A minibinder against a beta-lactamase hydrolase-like protein from Fundidesulfovibrio

The starting design was a 63-residue, three-helix minibinder that laid its second and third helices against a beta-lactamase hydrolase-like protein from Fundidesulfovibrio. All structures and binding outcomes described here were predicted by computation, and none was measured.

Target sequence: MTDPDILNFVRLDDRLACAGQPLPGHFPLLAARGFRAVVNLATEASTGHLPGEAALCRAEGLDFSWIPVPWDAPTSGDFQAFEAWLAPRRAGHVLVHCAKNWRASLFCALYRVLHEGRDPEKAREDVLEVWEPDAAWSALAREVLASRGRDPFLP

Starting binder sequence: SKEKAKEFEKYFKEFKEVYKSKGTDEELRKKYYEVIAVVEGDDDLIDKYKDDLREVVRIIAKL

Predicted starting complex, target first:
């Protein structure tokens, strides 16, 4: 079974993927591919916002949460909410998505370095294959890592 | 609620009528959003009508 053709989809391991905004037809495919949980990190203002995503996920038996992270003002609290959501679900098959996989790829990279032993240089590569974070997002990543005694891995 | 269930059944019937009559993709997407709006945030309603919702999605996914 191939991974779903969701915008900017990246498979991070057997049980974790990140992506941009799924279309309505992707949710049955996610369920068929054994995904158990979905989190949306985009906002209502984000490109491609899909009204009713929670209902579509529920109808397919997917555990859905919406943790909106403002593009222009992300906070370490936003990342902490994501951490709290993901940790109990990580053993299942999880999709983390936003509009274009910019927020999602970065939050997943931070989580994997902080909690899963991902080599920081490889986590940097994972993010850079999707996008080059701007100053605000690089500063957020530094703040999150520094609060945990970790060196930054983004420029 | 019984009111929401009747509303869902009305919009679902309208969606199906647009589909059967070969309405435009835009008309069908508009009816899709009306169906979804009724169930938004109502887990019991979503569970009750999940098969209908999945049919709506299968139709819309072909657009």
């Amino acid at each position: 079974m191939t991974d779903p053709d969701i915008l900017n989809f990246v498979r991070l391991d057997d049980r974790l993927a990140c992506a941009g905004q799924p279309l309505p037809g992707h949710f049955p495919l996610l369920a068929a591919r054994g995904f158990r949980a979905v989190v949306n990190l985009a906002t209502e203002a984000s490109t491609g916002h899909l009204p009713g995503e929670a209902a579509l996920c529920r109808a397919e038996g997917l555990d859905f949460s919406w943790i909106p992270v403002p593009w222009d003002a992300p906070t370490s609290g936003d990342f902490q909410a994501f951490e709290a959501w993901l940790a109990p679900r990580r053993a299942g098959h999880v999709l983390v998505h936003c509009a274009k996989n910019w927020r999602a790829s970065l939050f997943c990279a931070l989580y994997r370095v902080l909690h899963e032993g991902r080599d920081p240089e490889k986590a940097r590569e994972d993010v850079l294959e999707v996008w080059e974070p701007d100053a605000a997002w690089s500063a957020l990543a530094r703040e999150v890592l520094a609060s945990r005694g970790r060196d930054p891995f983004l420029p | 609620s019984k009111e929401k269930a009747k509303e869902f059944e009305k919009y679902f019937k309208e969606f199906k009528e647009v589909y059967k009559s070969k309405g435009t993709d835009e008309e069908l997407r508009k009816k899709y959003y009306e169906v979804i709006a009724v169930v938004e945030g109502d887990d019991d309603l979503i569970d009750k009508y999940k098969d209908d919702l999945r049919e709506v999605v299968r139709i819309i996914a072909k657009l």

From helix 2, the binder's Tyr33 and Ile36 rested on a target loop, at Pro51 and Gly52 respectively. Helix 3 supplied most of the interface. At its near end, Asp43 and Asp47 formed salt bridges with the target's Arg58, and Ile46 lay against the target's Ala55, Arg58 and Ala59. Further along, the binder's Lys50 and Leu53 met target Ala59, and its Arg54 paired with target Glu60. At the far end, the binder's Val57 sat on target Pro24 and Pro28, with its Ile60 also against Pro24.

1. The first mutant carried leucine in place of Ile36, asparagine in place of Ala37 and glutamate in place of Asp44, and it ranked worse than the starting design. Of the three original residues, only Ile36 had been in steady contact with the target, at Gly52. The mutant could not be placed reliably on the target. Position 36 was the natural suspect, but this mutant alone could not separate the three swaps, and none was kept.

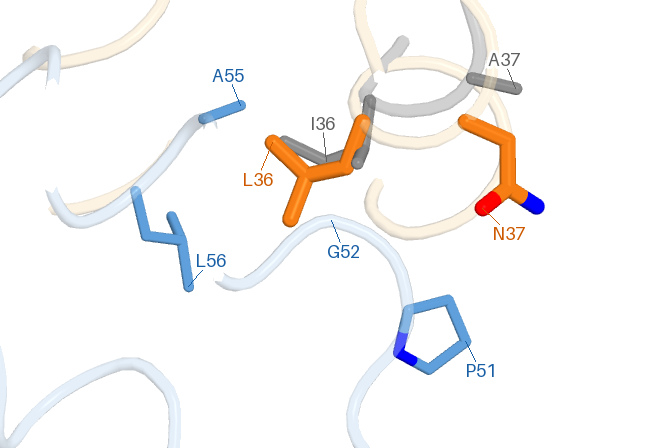
Leucine in place of Ile36 and asparagine in place of Ala37, with old side chains in gray, new ones in orange and the target's Pro51, Gly52, Ala55 and Leu56 in blue. In every panel, a dashed line is a polar contact in that particular model; only those that persist from model to model count as bonds in the text.

2. Threonine in place of Ile46 gave a predicted gain. The isoleucine, on helix 3, had lain against target Ala55, Arg58 and Ala59, and threonine kept the first two. Losing a contact did not explain the improvement. Possibly a smaller, more polar side chain with the same beta branching was better suited to a spot beside the charged arginine. This mutant became the current lead.

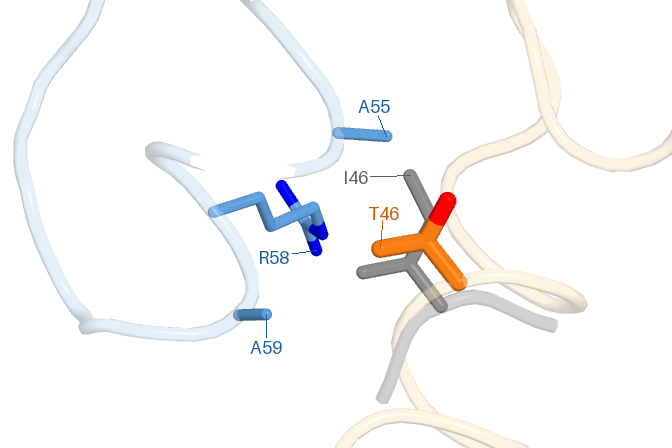
Threonine in place of Ile46, with the target's Ala55, Arg58 and Ala59.

3. With alanine in place of Glu40, predicted affinity was essentially unchanged. The glutamate, in the loop between helices 2 and 3, had only grazed target Gly52, and alanine made no lasting contact. The acidic side chain seemed to contribute little, and the current lead stayed as it was.

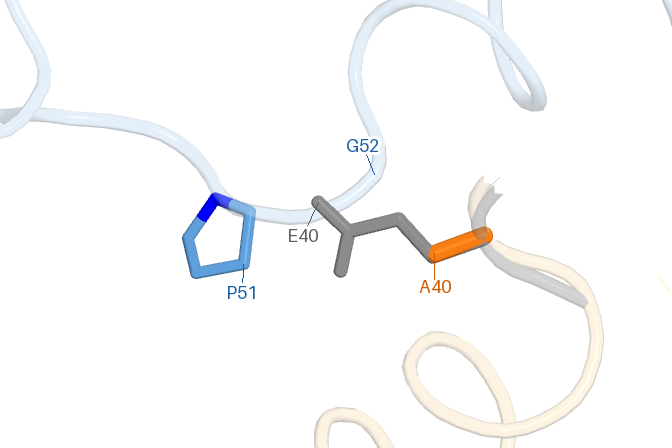
Alanine in place of Glu40, with the target's Pro51 and Gly52.

4. Leucine in place of Ile36, now on its own, ranked far worse. In the current lead this helix 2 isoleucine made only glancing contact with target Pro51, Gly52 and Leu56, yet the mutant had no dependable binding pose. The two residues are isomers, so shape was the likely issue: isoleucine branches next to the backbone, and leucine one carbon further out. Isoleucine was retained.

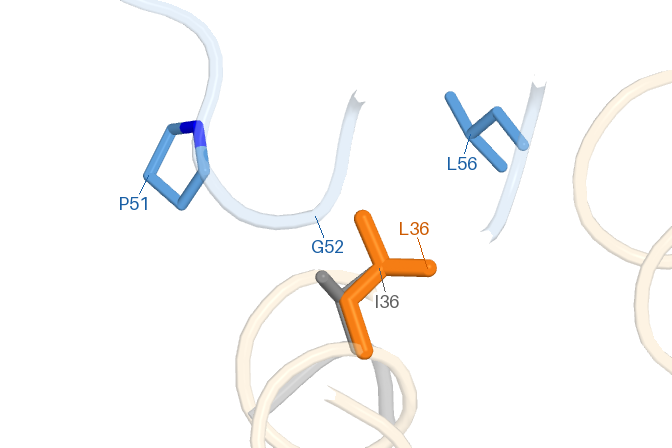
Leucine in place of Ile36, with the target's Pro51, Gly52 and Leu56.

5. Serine in place of Glu40, glutamine in place of Asp43 and histidine in place of Arg54 together produced a large predicted loss. Glu40 had been marginal, but the binder's Asp43 and Arg54 had formed salt bridges with target Arg58 and Glu60 respectively. Glutamine is neutral, and histidine is shorter than arginine and mostly uncharged. Removing both charges plausibly explained why no convincing complex emerged, though neither swap was tested alone. All three were dropped.

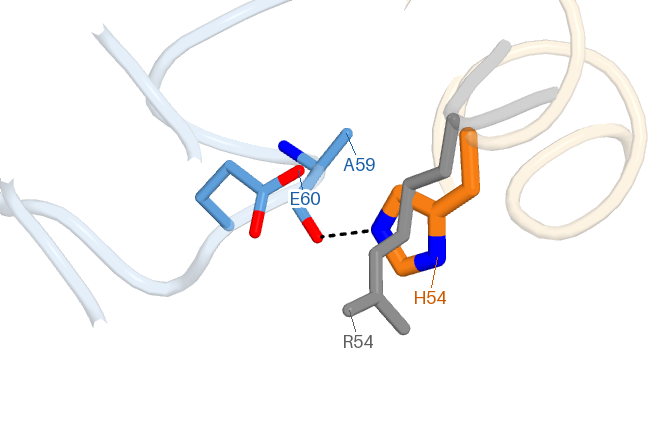
Histidine in place of Arg54, with the target's Ala59 and Glu60.

6. The next mutant had tryptophan in place of Glu40, glutamate in place of Asp43 and methionine in place of Thr46, and its predicted affinity decreased sharply. Glu40 had brushed target Gly52, Asp43 had paired with target Arg58, and Thr46 had sat against target Ala55 and Arg58. Every replacement was larger, so crowding was a reasonable guess. With the mutant's position on the target uncertain, no single swap could be blamed, and the current lead stood.

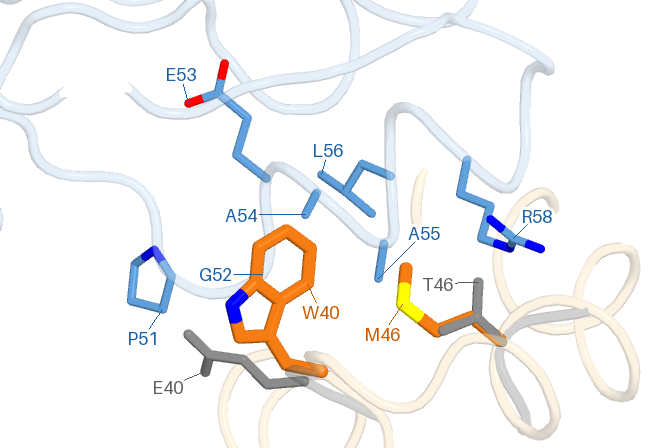
Tryptophan in place of Glu40 and methionine in place of Thr46, laid onto the earlier design's pose, with target residues Pro51 through Leu56 and Arg58.

7. Isoleucine in place of Lys16 ranked far worse. This helix 1 lysine had no regular partner on the target, so the contacts did not explain why the mutant lacked a reliable pose. Exchanging a charged, helix-friendly residue for a hydrophobic, beta-branched one may have unsettled the binder's own fold. The lysine stayed.

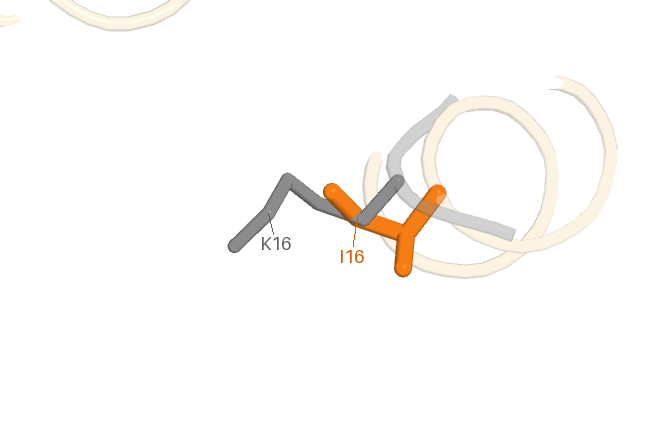
Isoleucine in place of Lys16, laid onto the earlier design's pose, with no target residue close enough to draw.

8. Methionine in place of Tyr32, alanine in place of Glu40 and methionine in place of Ala61 brought a large predicted gain. On helix 2, Tyr32 had skimmed target Pro24, Leu50, Pro51 and Leu56, whereas the flexible methionine settled against Pro24. Near the end of helix 3, Ala61 had scarcely reached target Gly25, while Met61 covered Gly25, Pro28 and Leu29, a nonpolar patch suited to a long hydrophobic side chain. Ala40 only brushed target Pro51 and Gly52. Other binder contacts shifted too: Tyr33 moved from target Pro51 to Pro24 and Leu50, and Ile36 picked up Pro24 as Ile60 let it go. The methionines were the likelier contributors, since Ala40 alone had been neutral, but this mutant could not apportion the credit. It became the current lead, carrying all three swaps along with Thr46.

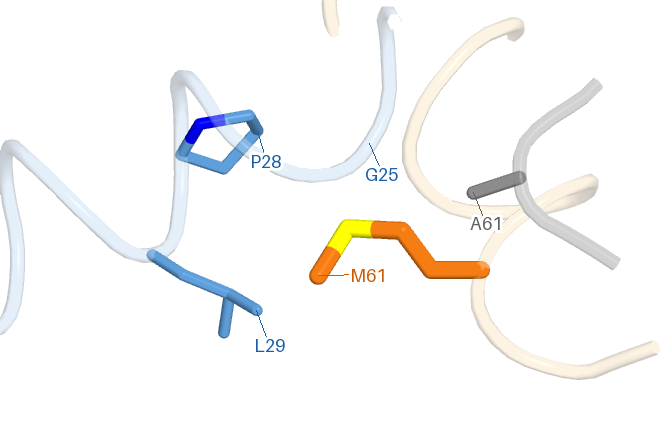
Methionine in place of Ala61, with the target's Gly25, Pro28 and Leu29.

9. Glycine in place of Leu53 decreased predicted affinity greatly. From the middle of helix 3, the leucine had pressed against target Ala55 and Leu56, and without it no trustworthy pose was found. Glycine has no side chain to cover that surface and also tends to destabilize helices, so both effects probably counted. The swap was discarded.

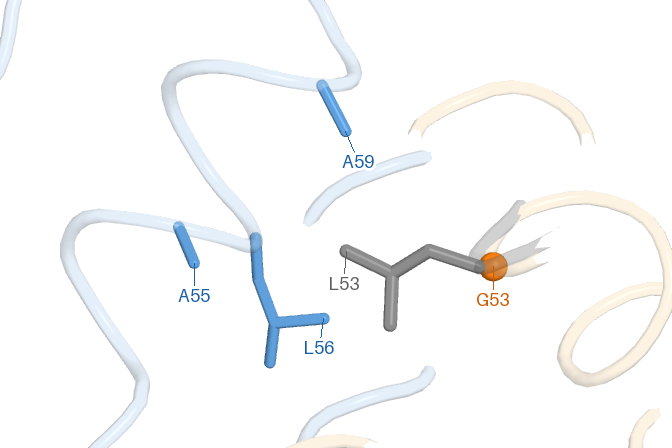
Glycine in place of Leu53, laid onto the earlier design's pose, with the target's Ala55, Leu56 and Ala59.

10. A mutant with alanine in place of Lys62 ranked about level with the current lead. Although position 62 directly followed Met61 on helix 3, neither lysine nor alanine there engaged the target steadily. That fitted the geometry of a helix, in which consecutive side chains point about 100 degrees apart. The swap was not carried forward.

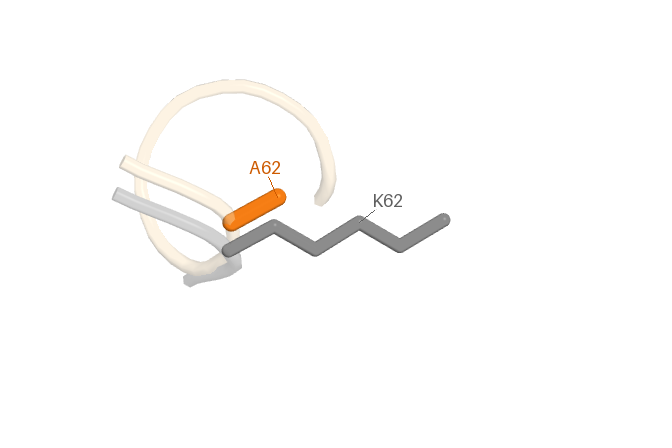
Alanine in place of Lys62, with no target residue close enough to draw.

11. Leucine in place of Ile36, this time alongside the two methionines, gave a predicted loss. The isoleucine by now fitted against target Pro24, Gly52 and Leu56, and leucine held only Leu56. A salt bridge between the binder's own Arg58 and target Glu60 also disappeared, suggesting that the altered branching on helix 2 had affected the seating of helix 3. The current lead kept its isoleucine.

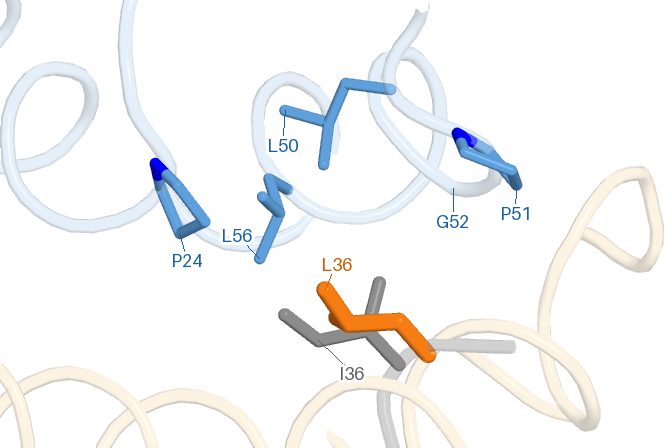
Leucine in place of Ile36, with the target's Pro24, Leu50, Pro51, Gly52 and Leu56.

12. Aspartate in place of Glu17 made no appreciable difference to the ranking. Neither residue had a steady target contact from this helix 1 position, and the swap preserved the charge while shortening the side chain by one carbon. The current lead was unchanged.

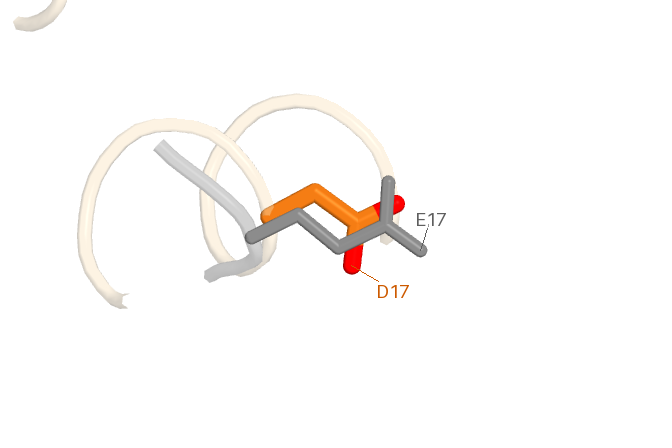
Aspartate in place of Glu17, with no target residue close enough to draw.

13. Putting tyrosine back in place of Met32 caused a large predicted loss. Methionine had nestled against target Pro24, and with tyrosine the binder could no longer be positioned with confidence. This isolated one swap from the eighth mutant and showed that Met32 mattered in the current lead, where it remained. The starting design had accommodated tyrosine, so its rigid ring was perhaps incompatible specifically with the rearranged packing around Pro24.

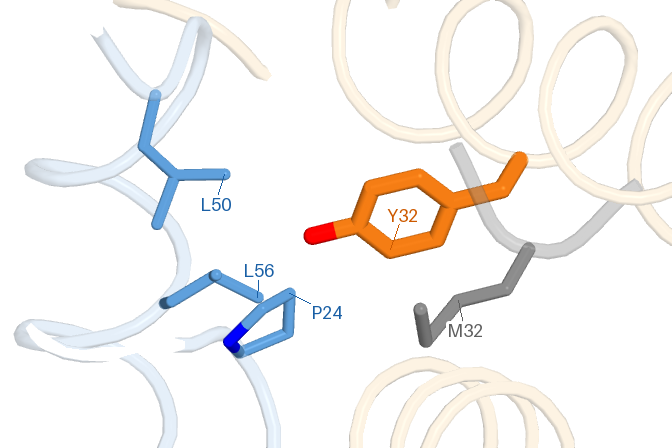
Tyrosine in place of Met32, with the target's Pro24, Leu50 and Leu56.

14. With valine in place of the binder's Arg58, the design ranked far worse. The arginine had reached from helix 3 to form a salt bridge with target Glu60, whereas the short, uncharged valine found no stable partner. The binder's Leu53 also came away from target Ala55. The missing charge pair was the simplest explanation, perhaps compounded by valine's weaker preference for helices. Arginine was kept.

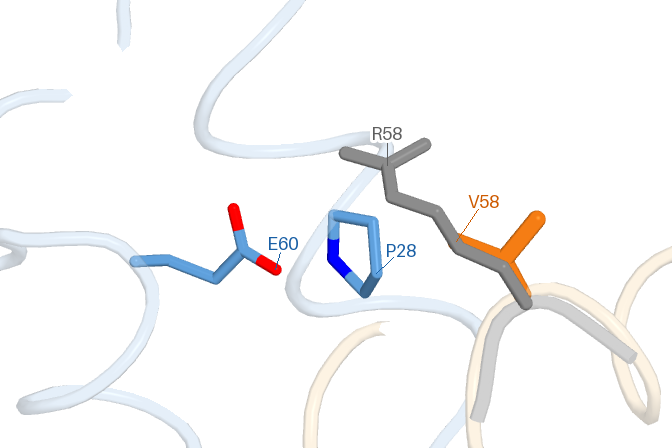
Valine in place of the binder's Arg58, with the target's Pro28 and Glu60.

15. Tryptophan in place of Ile36 led to a steep decrease in predicted affinity. Isoleucine had occupied the space between target Pro24, Gly52 and Leu56, and the mutant yielded no credible bound arrangement. The indole was probably too bulky for a site where even leucine had fitted poorly. This swap was also set aside.

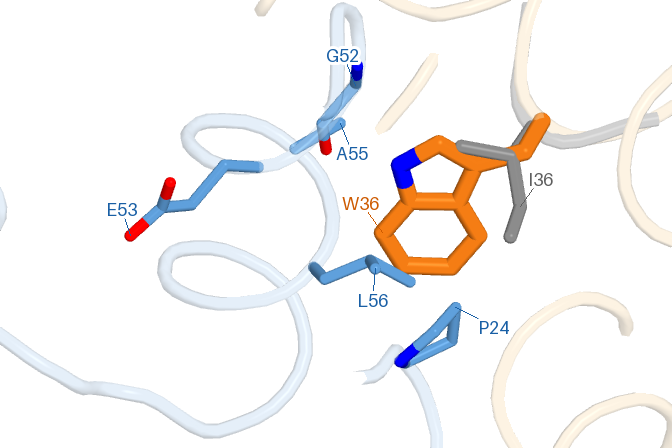
Tryptophan in place of Ile36, laid onto the earlier design's pose, with the target's Pro24, Gly52, Glu53, Ala55 and Leu56.

16. Serine in place of Thr24, leucine in place of Ile36 and valine in place of Asp42 ranked far worse than the current lead. Binder positions 24 and 42 lay in loops and had no consistent target contact before or after. Leu36 behaved as in the eleventh mutant, keeping target Leu56 but losing Pro24 and Gly52, and the bridge from binder Arg58 to target Glu60 broke again. The predicted loss was larger this time, which hinted at a cost from the loop swaps that the contacts did not reveal. None of the three was adopted.

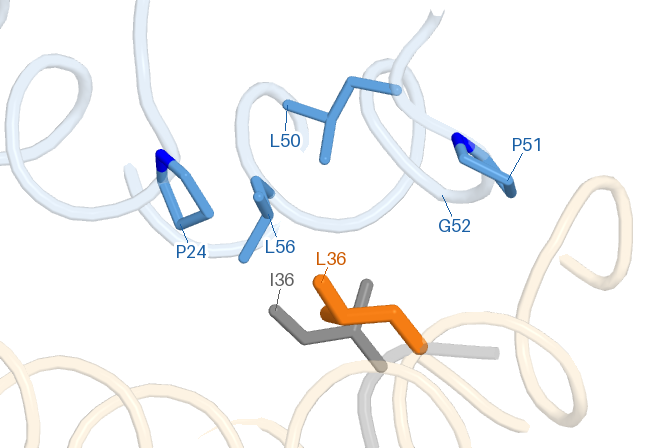
Leucine in place of Ile36, with the target's Pro24, Leu50, Pro51, Gly52 and Leu56.

The best design overall was the eighth mutant, which ranked far better than the start and had a confidently predicted interface. It carried methionine in place of Tyr32, alanine in place of Glu40, threonine in place of Ile46 and methionine in place of Ala61.

Final binder sequence: SKEKAKEFEKYFKEFKEVYKSKGTDEELRKKMYEVIAVVAGDDDLTDKYKDDLREVVRIIMKL

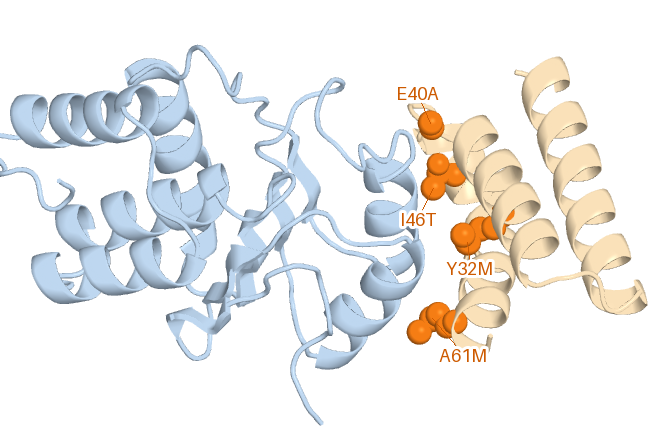
The whole final complex, with the target in pale blue, the binder in pale orange and the side chains that differ from the start as orange spheres.

Against this target, the predictions favored closely fitted hydrophobic packing flanked by complementary charges. On helix 2, that meant a flexible methionine at 32 against target Pro24, tyrosine at 33 over Pro24 and Leu50, beta-branched isoleucine at 36 between Pro24, Gly52 and Leu56, and valine at 39 on Ala55. On helix 3, it meant a small threonine at 46 beside target Ala55 and Arg58, leucine at 53 on Ala55 and Leu56, valine at 57 on Pro28, and a long methionine at 61 across Gly25, Pro28 and Leu29. The binder's aspartates at 43 and 47 paired with target Arg58, its arginines at 54 and 58 paired with target Glu60, and its Lys50 rested on target Ala59. Single swaps supported the choices at binder positions 32, 36, 46, 53 and 58, while the others rested on modelled contacts or combined swaps.

The predictions disfavored tyrosine at 32 in the final setting, leucine or tryptophan at 36, glycine at 53, removal of the salt-bridging charges, and enlargement of 40, 43 and 46 together. Aspartate at 17 and alanine at 40 or 62 were tolerated, but the large predicted loss with isoleucine at 16 argued against treating every position outside the interface as free to change.